# Mutating a minibinder against an Acinetobacter PadR regulator

The starting design is a helical minibinder of 89 residues that sits against a largely helical face of its target, a PadR N-terminal domain-containing transcription regulator from Acinetobacter.

Target sequence: MQSRKTQRQRGFGHGGLRLVVLHFLSQQPRHGYELIKVIGELTKDLYRPSPGVLYPLLAELEQKQLIKQCPAEGDGRKQCYQLTAAGRQRYQEEELQIEQLLQHVLRWTKYPKLVVQAIEDFRYELHDHLSQHALDDEQAQKFVLILKQTLEQVKQL

Starting binder: NPLLEDMTFEELFTTLFMDYLRAKRNGEDPNEVLEYYKPYLRGFEDRGEFDALFDEMLDSVREFDDEESREIQIRDAREFRRLFLRYFA

The predicted pose of the binder on its target:
Amino acid sequence: MQSRKTQRQRGFGHGGLRLVVLHFLSQQPRHGYELIKVIGELTKDLYRPSPGVLYPLLAELEQKQLIKQCPAEGDGRKQCYQLTAAGRQRYQEEELQIEQLLQHVLRWTKYPKLVVQAIEDFRYELHDHLSQHALDDEQAQKFVLILKQTLEQVKQL
Amino acid sequence: NPLLEDMTFEELFTTLFMDYLRAKRNGEDPNEVLEYYKPYLRGFEDRGEFDALFDEMLDSVREFDDEESREIQIRDAREFRRLFLRYFA
């Protein structure tokens, strides 16, 4: 069972999500809800950012003038975004990093979803624990042994 | 606006926040932004996870690498929360 906060803290991280947003906006202008949808489709729903995670990132990109609202159609409050000239330049500068990230995501989508989710949960919980607890040398050695034993058990499946 | 009618509560709330930030940058009256969204948010208390959603947004902003962007958006988000509560509470 995953809480909304736990799901929000997984996935690409802030920098990776920015790269994915630049990728999708390089293709065509998109609404915020469309970005959530295409990111979910890209990852086979392994990761779908919440609005509370995506929209602050969009606000940052707009403040930095890398994206802007689409021209208005109808009554004026458009929630569609497009790259600016500066945003297109940033996309081009990061194109290799973006490609590498997309290839990484595609590899993850080939594994069973339950397995990928378990690995992501493990990674998140481990980083959270280590950020709050320093390991001494004995504990670090025991930690390494535990991981090696776990991997050997996984290899026997 | 049919795009707003299809949005979840979370999407509407964060979209309103974006328009609030835009109004601030442009010197526009933020109360006009809140008034525009009012018909779309009339079920807010029935769908309410306002505090959780606001906390989620602040947590996300705290992960920004750029310190200036982080400080500006934290300040603006807190001001937005105070105005939102006075308008819709």
């Amino acid at each position: 069972m995953q809480s909304r906060k736990t799901q929000r803290q997984r996935g690409f991280g802030h920098g990776g999500l920015r790269l994915v947003v630049l990728h999708f906006l390089s293709q065509q202008p998109r609404h915020g809800y469309e970005l959530i949808k295409v990111i979910g489709e890209l990852t086979k729903d392994l990761y779908r950012p919440s609005p509370g995670v995506l929209y602050p990132l969009l606000a940052e990109l707009e403040q930095k003038q890398l994206i802007k609202q689409c021209p208005a159609e109808g009554d004026g409050r458009k929630q569609c975004y497009q790259l600016t000239a500066a945003g297109r330049q940033r996309y081009q500068e990061e194109e290799l990093q973006i490609e590498q990230l997309l290839q990484h995501v595609l590899r993850w989508t080939k594994y069973p979803k339950l397995v990928v989710q378990a690995i992501e949960d493990f990674r998140y919980e481990l980083h959270d624990h280590l950020s709050q607890h320093a390991l001494d040398d004995e504990q670090a050695q025991k930690f390494v042994l535990i991981l090696k034993q776990t991997l050997e058990q996984v290899k026997q499946l | 606006n049919p795009l707003l009618e299809d949005m979840t509560f979370e999407e509407l709330f964060t979209t309103l926040f974006m328009d609030y930030l835009r109004a601030k940058r442009n010197g526009e009256d933020p109360n006009e932004v809140l008034e525009y969204y009012k018909p779309y948010l009339r079920g807010f208390e029935d769908r309410g996870e306002f505090d959780a959603l606001f906390d989620e947004m602040l947590d996300s902003v705290r992960e920004f690498d750029d310190e200036e962007s982080r400080e500006i958006q934290i300040r603006d988000a807190r001001e937005f929360r105070r105005l939102f509560l006075r308008y819709f509470a």

The binder's second helix runs across target Pro51, Tyr55 and Tyr81, and its Arg22 and Arg25 form salt bridges with target Glu62. The fourth helix covers target Gly52, Val53 and Pro56, while the following loop and fifth helix reach target Glu60 and Lys64. All structures and binding outcomes here are computed predictions, not measurements. Each variant is compared with the parent sequence, meaning the best design up to that point.

## Thr14→Gly

Binder Thr14, in the second helix, rests against target Pro51 and Tyr55. Engineered into the parent sequence, Thr14→Gly tightens predicted binding and is carried forward.

Gly14 only grazes Tyr55, and elsewhere binder Glu63 gains a salt bridge with target Arg8. Glycine usually destabilizes a helix, so the benefit may come from relieving crowding against the target.

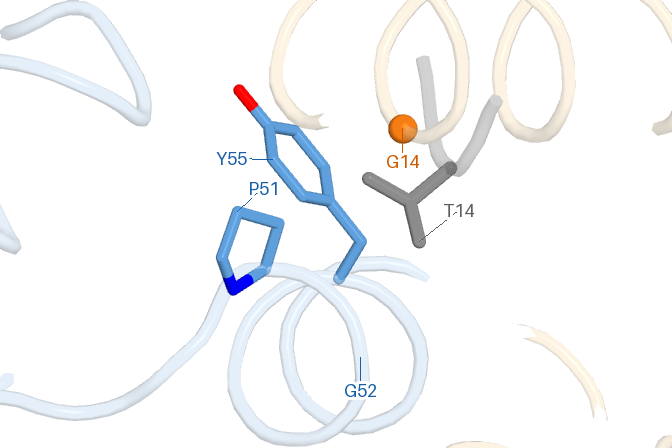
Thr14→Gly, with the old side chain in gray, the new residue in orange, and target Pro51, Gly52 and Tyr55 in blue. Dashes in these pictures mark polar contacts in a single prediction; the discussion ignores those that don't recur across predictions.

## Arg25→His

Further along that helix, binder Arg25 pairs with target Glu62. Following Arg25→His, the binder is predicted to hold the target about as tightly as the parent sequence, which stays unchanged.

His25 makes no lasting target contact. The lost salt bridge may be dispensable because binder Arg22 also reaches Glu62.

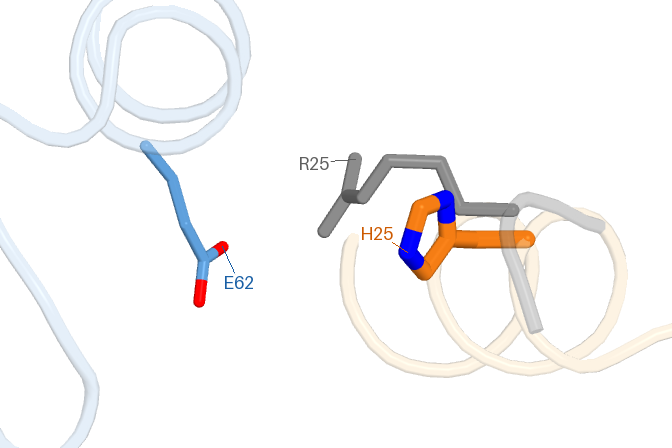
Arg25→His beside target Glu62.

## Glu63→Asn

Binder Glu63, in the fourth helix, forms the salt bridge with target Arg8. Modelled binding after Glu63→Asn is on par with that of the parent sequence, so Glu63 stays.

The neutral asparagine loses the bridge and merely brushes target His14. This suggests that the Arg8 pairing contributes little, and probably does not explain the gain from Gly14.

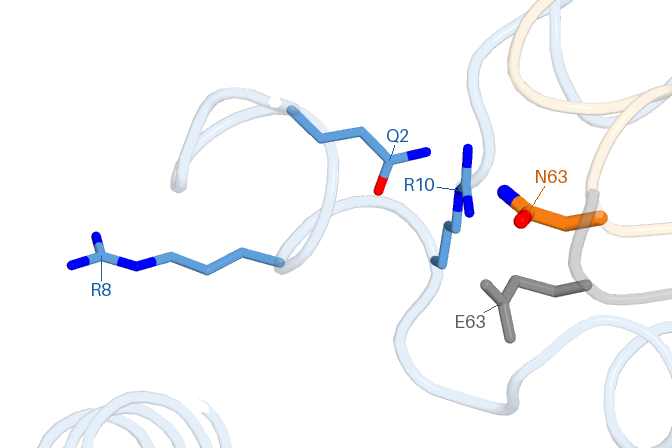
Glu63→Asn with target Gln2, Arg8 and Arg10.

## Ala52→Leu

Binder Ala52 lies in the fourth helix without a consistent target partner. Ala52→Leu is expected to leave affinity intact and is not kept.

Leucine finds no partner either, so its added hydrophobic surface apparently goes unused. Binder Glu63 releases target Arg8, again at no evident cost.

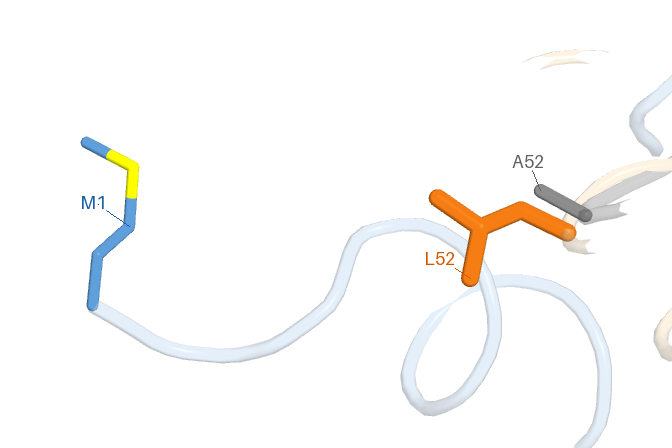
Ala52→Leu with target Met1.

## Glu10→Gln and Ser60→Leu

Binder Glu10, in the second helix, leans on target Pro51, while Ser60 in the fourth skims target Gly52 and Val53. Together, these mutations greatly loosen predicted binding, and both are dropped.

Gln10 still meets Pro51. Leu60 presses against target His14, Val53 and Pro56, but binder Val61 loses Pro56 and binder Asp66 loses its salt bridge with target Lys64. The larger leucine may wedge the surfaces apart, although neither mutation is tested alone.

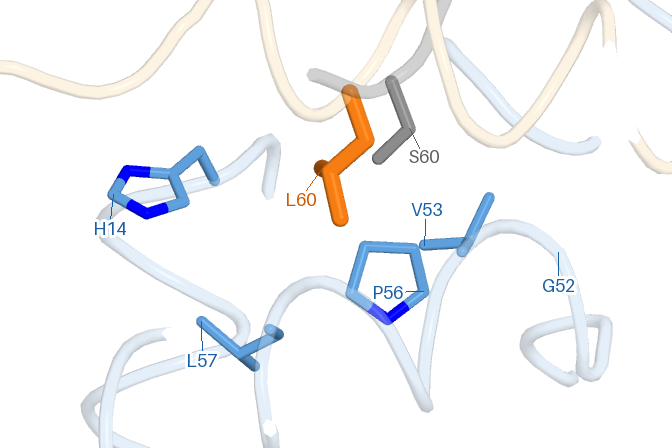
Ser60→Leu among target His14, Gly52, Val53, Pro56 and Leu57.

## Glu10→Phe

Here binder Glu10, against target Pro51, changes by itself. Following Glu10→Phe, the binder is predicted to bind about as tightly as the parent sequence, which keeps its glutamate.

The ring also lies against Pro51, and binder Phe17 picks up target Pro56. A negative charge therefore seems unnecessary at position 10.

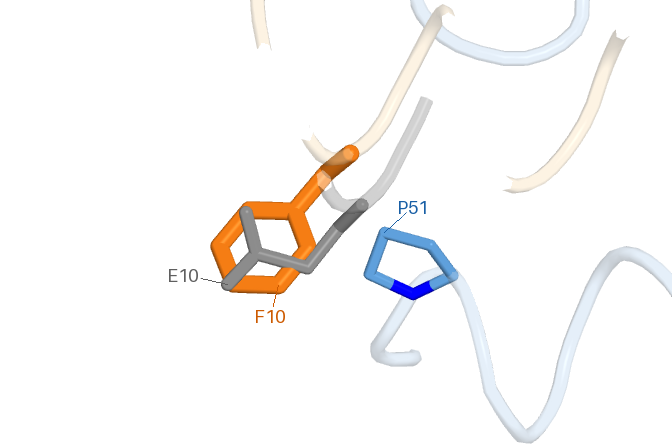
Glu10→Phe next to target Pro51.

## Glu11→Asp

Binder Glu11, in the second helix, lies against target Tyr33. Computed binding after Glu11→Asp is better than that of the parent sequence, and Asp11 is carried forward with Gly14.

Aspartate keeps the charge but is one methylene shorter, and it hydrogen-bonds to target Tyr55. Either the new bond or the fit of a shorter side chain could account for the gain.

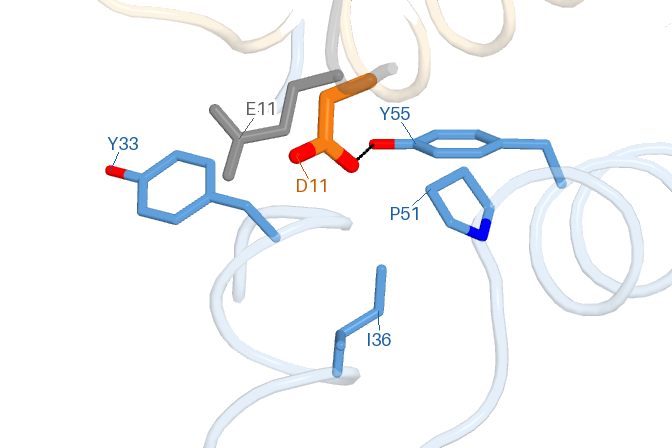
Glu11→Asp with target Tyr33, Ile36, Pro51 and Tyr55.

## Ser69→Val

In the fifth helix, binder Ser69 touches target Glu60. Ser69→Val is expected to leave affinity about where it is, so serine remains.

Valine reaches target Gln63 and Lys64 as well as Glu60, but binder Gln73 loses its hydrogen bond to the backbone of target Pro56. The gains and losses may cancel.

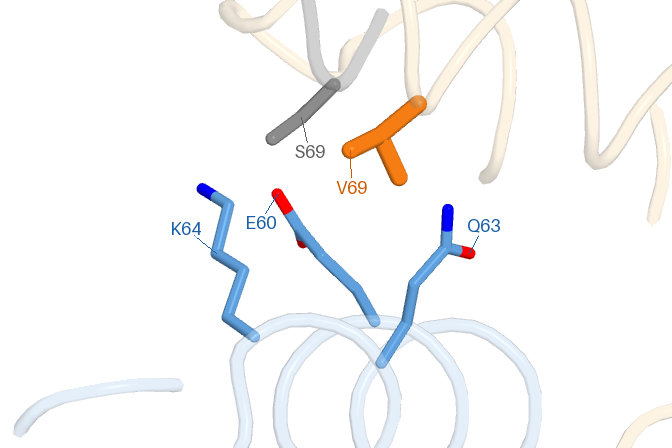
Ser69→Val with target Glu60, Gln63 and Lys64.

## Asp19→Glu and Leu53→Arg

Binder Asp19, in the second helix, lightly contacts target Gln69 and Lys78, and Leu53 in the fourth just reaches target Gly52. Built into the parent sequence, the pair weakens modelled binding and is discarded.

Glu19 hydrogen-bonds to Gln69, while Arg53 has no stable partner. Binder Arg22 loses its salt bridge with target Glu62, and binder Gln73 leaves target Pro56. These losses plausibly outweigh the new bond, but either mutation could cause them.

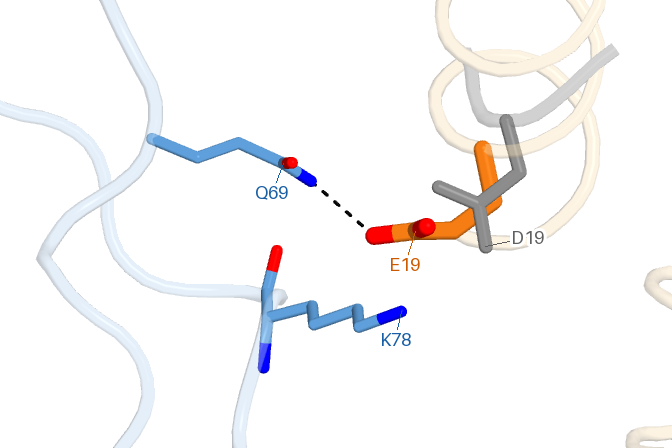
Asp19→Glu near target Gln69 and Lys78.

## Gln73→Lys

Binder Gln73, in the fifth helix, sits on target Pro56 and hydrogen-bonds to its backbone. Following Gln73→Lys, the binder is predicted to bind far less tightly, so glutamine stays.

Lysine instead contacts target Ala59 and hydrogen-bonds to target Gln63. Nearby, binder Asp66 and Ser69 lose their packing against target Lys64 and Glu60, respectively. The neutral amide probably seats this end of the binder in a way the longer, charged side chain cannot.

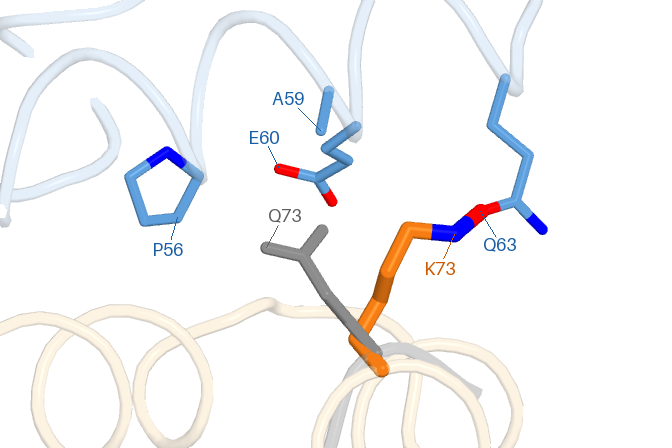
Gln73→Lys with target Pro56, Ala59, Glu60 and Gln63.

## Glu49→Ala

Binder Glu49, in the fourth helix, has no persistent target contact. Predicted binding after Glu49→Ala is comparable to that of the parent sequence, and the mutation is left out.

Alanine also stays clear of the target, as suits a position outside the interface. Binder Met7 gains contact with target Tyr33 without apparent benefit.

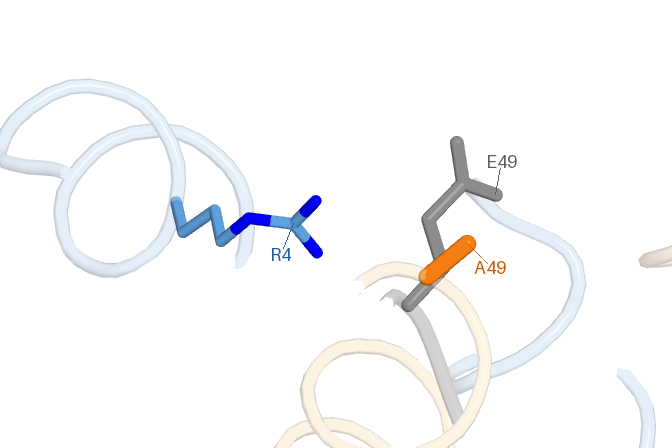
Glu49→Ala with target Arg4.

## Glu10→Val and Asp65→Leu

Binder Glu10 contacts target Pro51, and Asp65, in the loop after the fourth helix, grazes target His14. The two mutations are expected to lower affinity sharply, and neither is kept.

Val10 retains Pro51. Leu65 settles on target Pro56 and Glu60, while binder Phe64 loses those same partners. Leucine may be displacing a useful aromatic neighbor, though valine's modest helix propensity could also contribute.

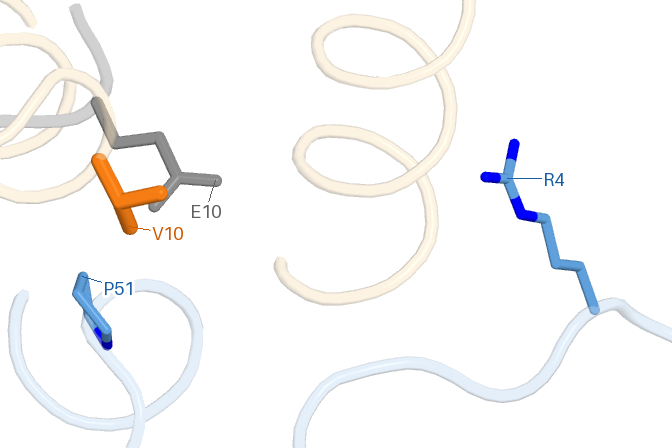
Glu10→Val with target Arg4 and Pro51.

## Asp11→Leu

Binder Asp11 hydrogen-bonds to target Tyr55. Introduced into the parent sequence, Asp11→Leu preserves predicted binding, and aspartate is retained.

Leucine trades the bond for packing against target Tyr33 and Pro51, so the bond appears replaceable. Aspartate and leucine are similarly branched and both shorter than glutamate, hinting that shape matters more than charge here.

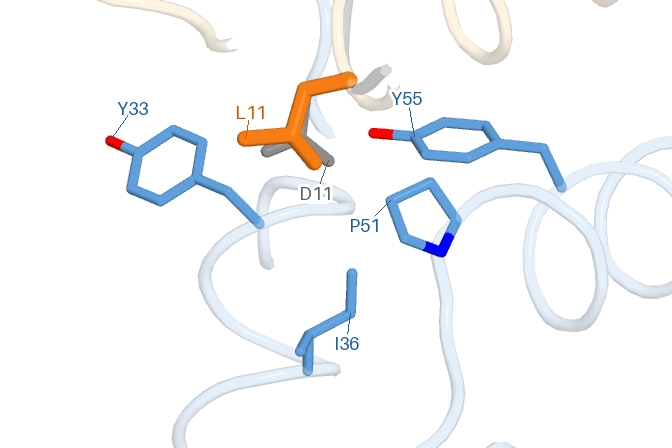
Asp11→Leu with target Tyr33, Ile36, Pro51 and Tyr55.

## Leu53→Ser

Binder Leu53 makes only glancing contact with target Gly52. Following Leu53→Ser, the binder is expected to bind about as tightly as the parent sequence, which is unchanged.

Serine does not engage the target. Losing leucine thus seems an unlikely explanation for the earlier double mutant's decline, leaving Arg53, Glu19 or their combination as candidates.

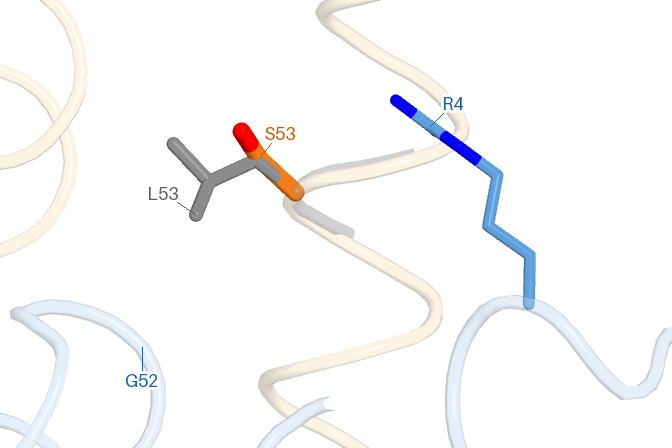
Leu53→Ser with target Arg4 and Gly52.

## Phe17→Met and Met18→Phe

In the second helix, binder Phe17 brushes target Ala59, while Met18 nestles among target Leu58, Ala59, Glu62 and Tyr81. Computed binding after the swap is far worse than that of the parent sequence, and it is rejected.

The variant cannot be placed reliably on the target, so contacts offer no explanation. A rigid ring may be too bulky at position 18, but removing Phe17 could matter too.

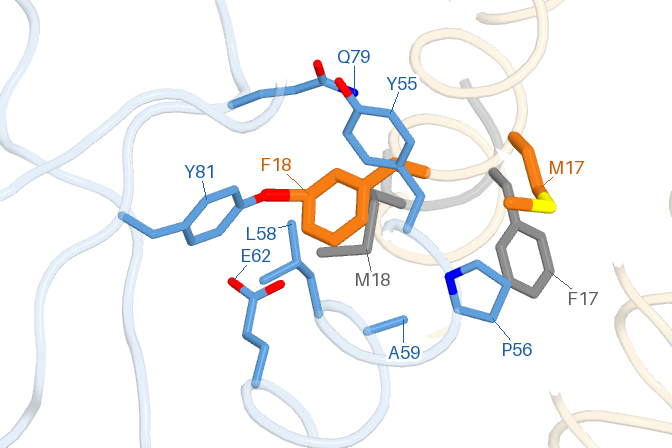
Phe17→Met and Met18→Phe with target Tyr55, Pro56, Leu58, Ala59, Glu62, Gln79 and Tyr81.

## Asn1→Ser and Met18→Val

The binder's N-terminal Asn1 skims target Gly76 and Gln79, and Met18 occupies the patch formed by target Leu58, Ala59, Glu62 and Tyr81. These mutations are expected to raise affinity, and both are kept.

Ser1 only grazes target Asp75, Val18 lies against target Tyr55 and Tyr81, and binder Met7 gains target Tyr33. A compact side chain fitting against the tyrosines is the likelier cause, although no variant isolates it.

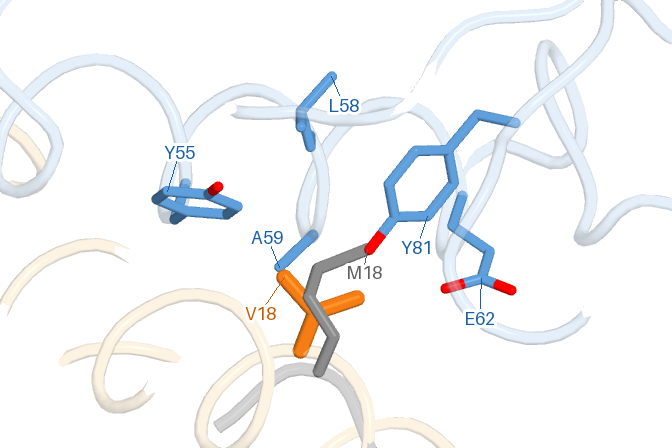
Met18→Val with target Tyr55, Leu58, Ala59, Glu62 and Tyr81.

## The resulting design

The best design combines Asn1→Ser, Glu11→Asp, Thr14→Gly and Met18→Val. It is predicted to bind far better than the starting design, with a confidently modelled interface.

Final binder: SPLLEDMTFEDLFGTLFVDYLRAKRNGEDPNEVLEYYKPYLRGFEDRGEFDALFDEMLDSVREFDDEESREIQIRDAREFRRLFLRYFA

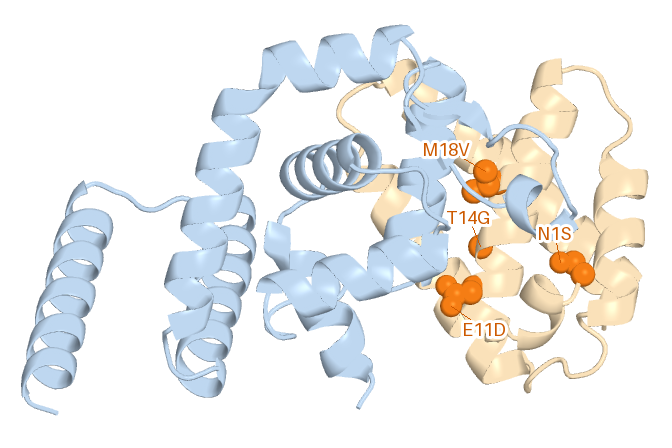
The final complex, with the target in pale blue, the binder in pale orange, and side chains that differ from the start as orange spheres.

## What this target wants from a binder

The predictions favor compact residues where the binder's second helix meets target Tyr33, Pro51, Tyr55 and Tyr81: glycine at 14, aspartate or leucine at 11, and probably valine at 18. Binder Arg22 links to target Glu62 and Gln69, whereas the salt bridge from Arg25 appears optional.

Around target Pro56, the favored design keeps hydrophobic binder residues Phe17, Met57, Val61 and Phe64, along with the neutral amide of Gln73. On either side, binder Glu56 hydrogen-bonds to target Gln9 and Ser50, and binder Asp66 pairs with target Lys64. Among these binder residues, only Gln73 is tested alone.

The predictions argue most directly against lysine at binder position 73. Paired mutations also cast suspicion on leucine at 60 or 65, the swap of 17 and 18, and Glu19 with Arg53. Single changes at 49, 52, 53 and 63 make little difference, and extra contacts seem to offer nothing when they disturb the packing around target Pro56.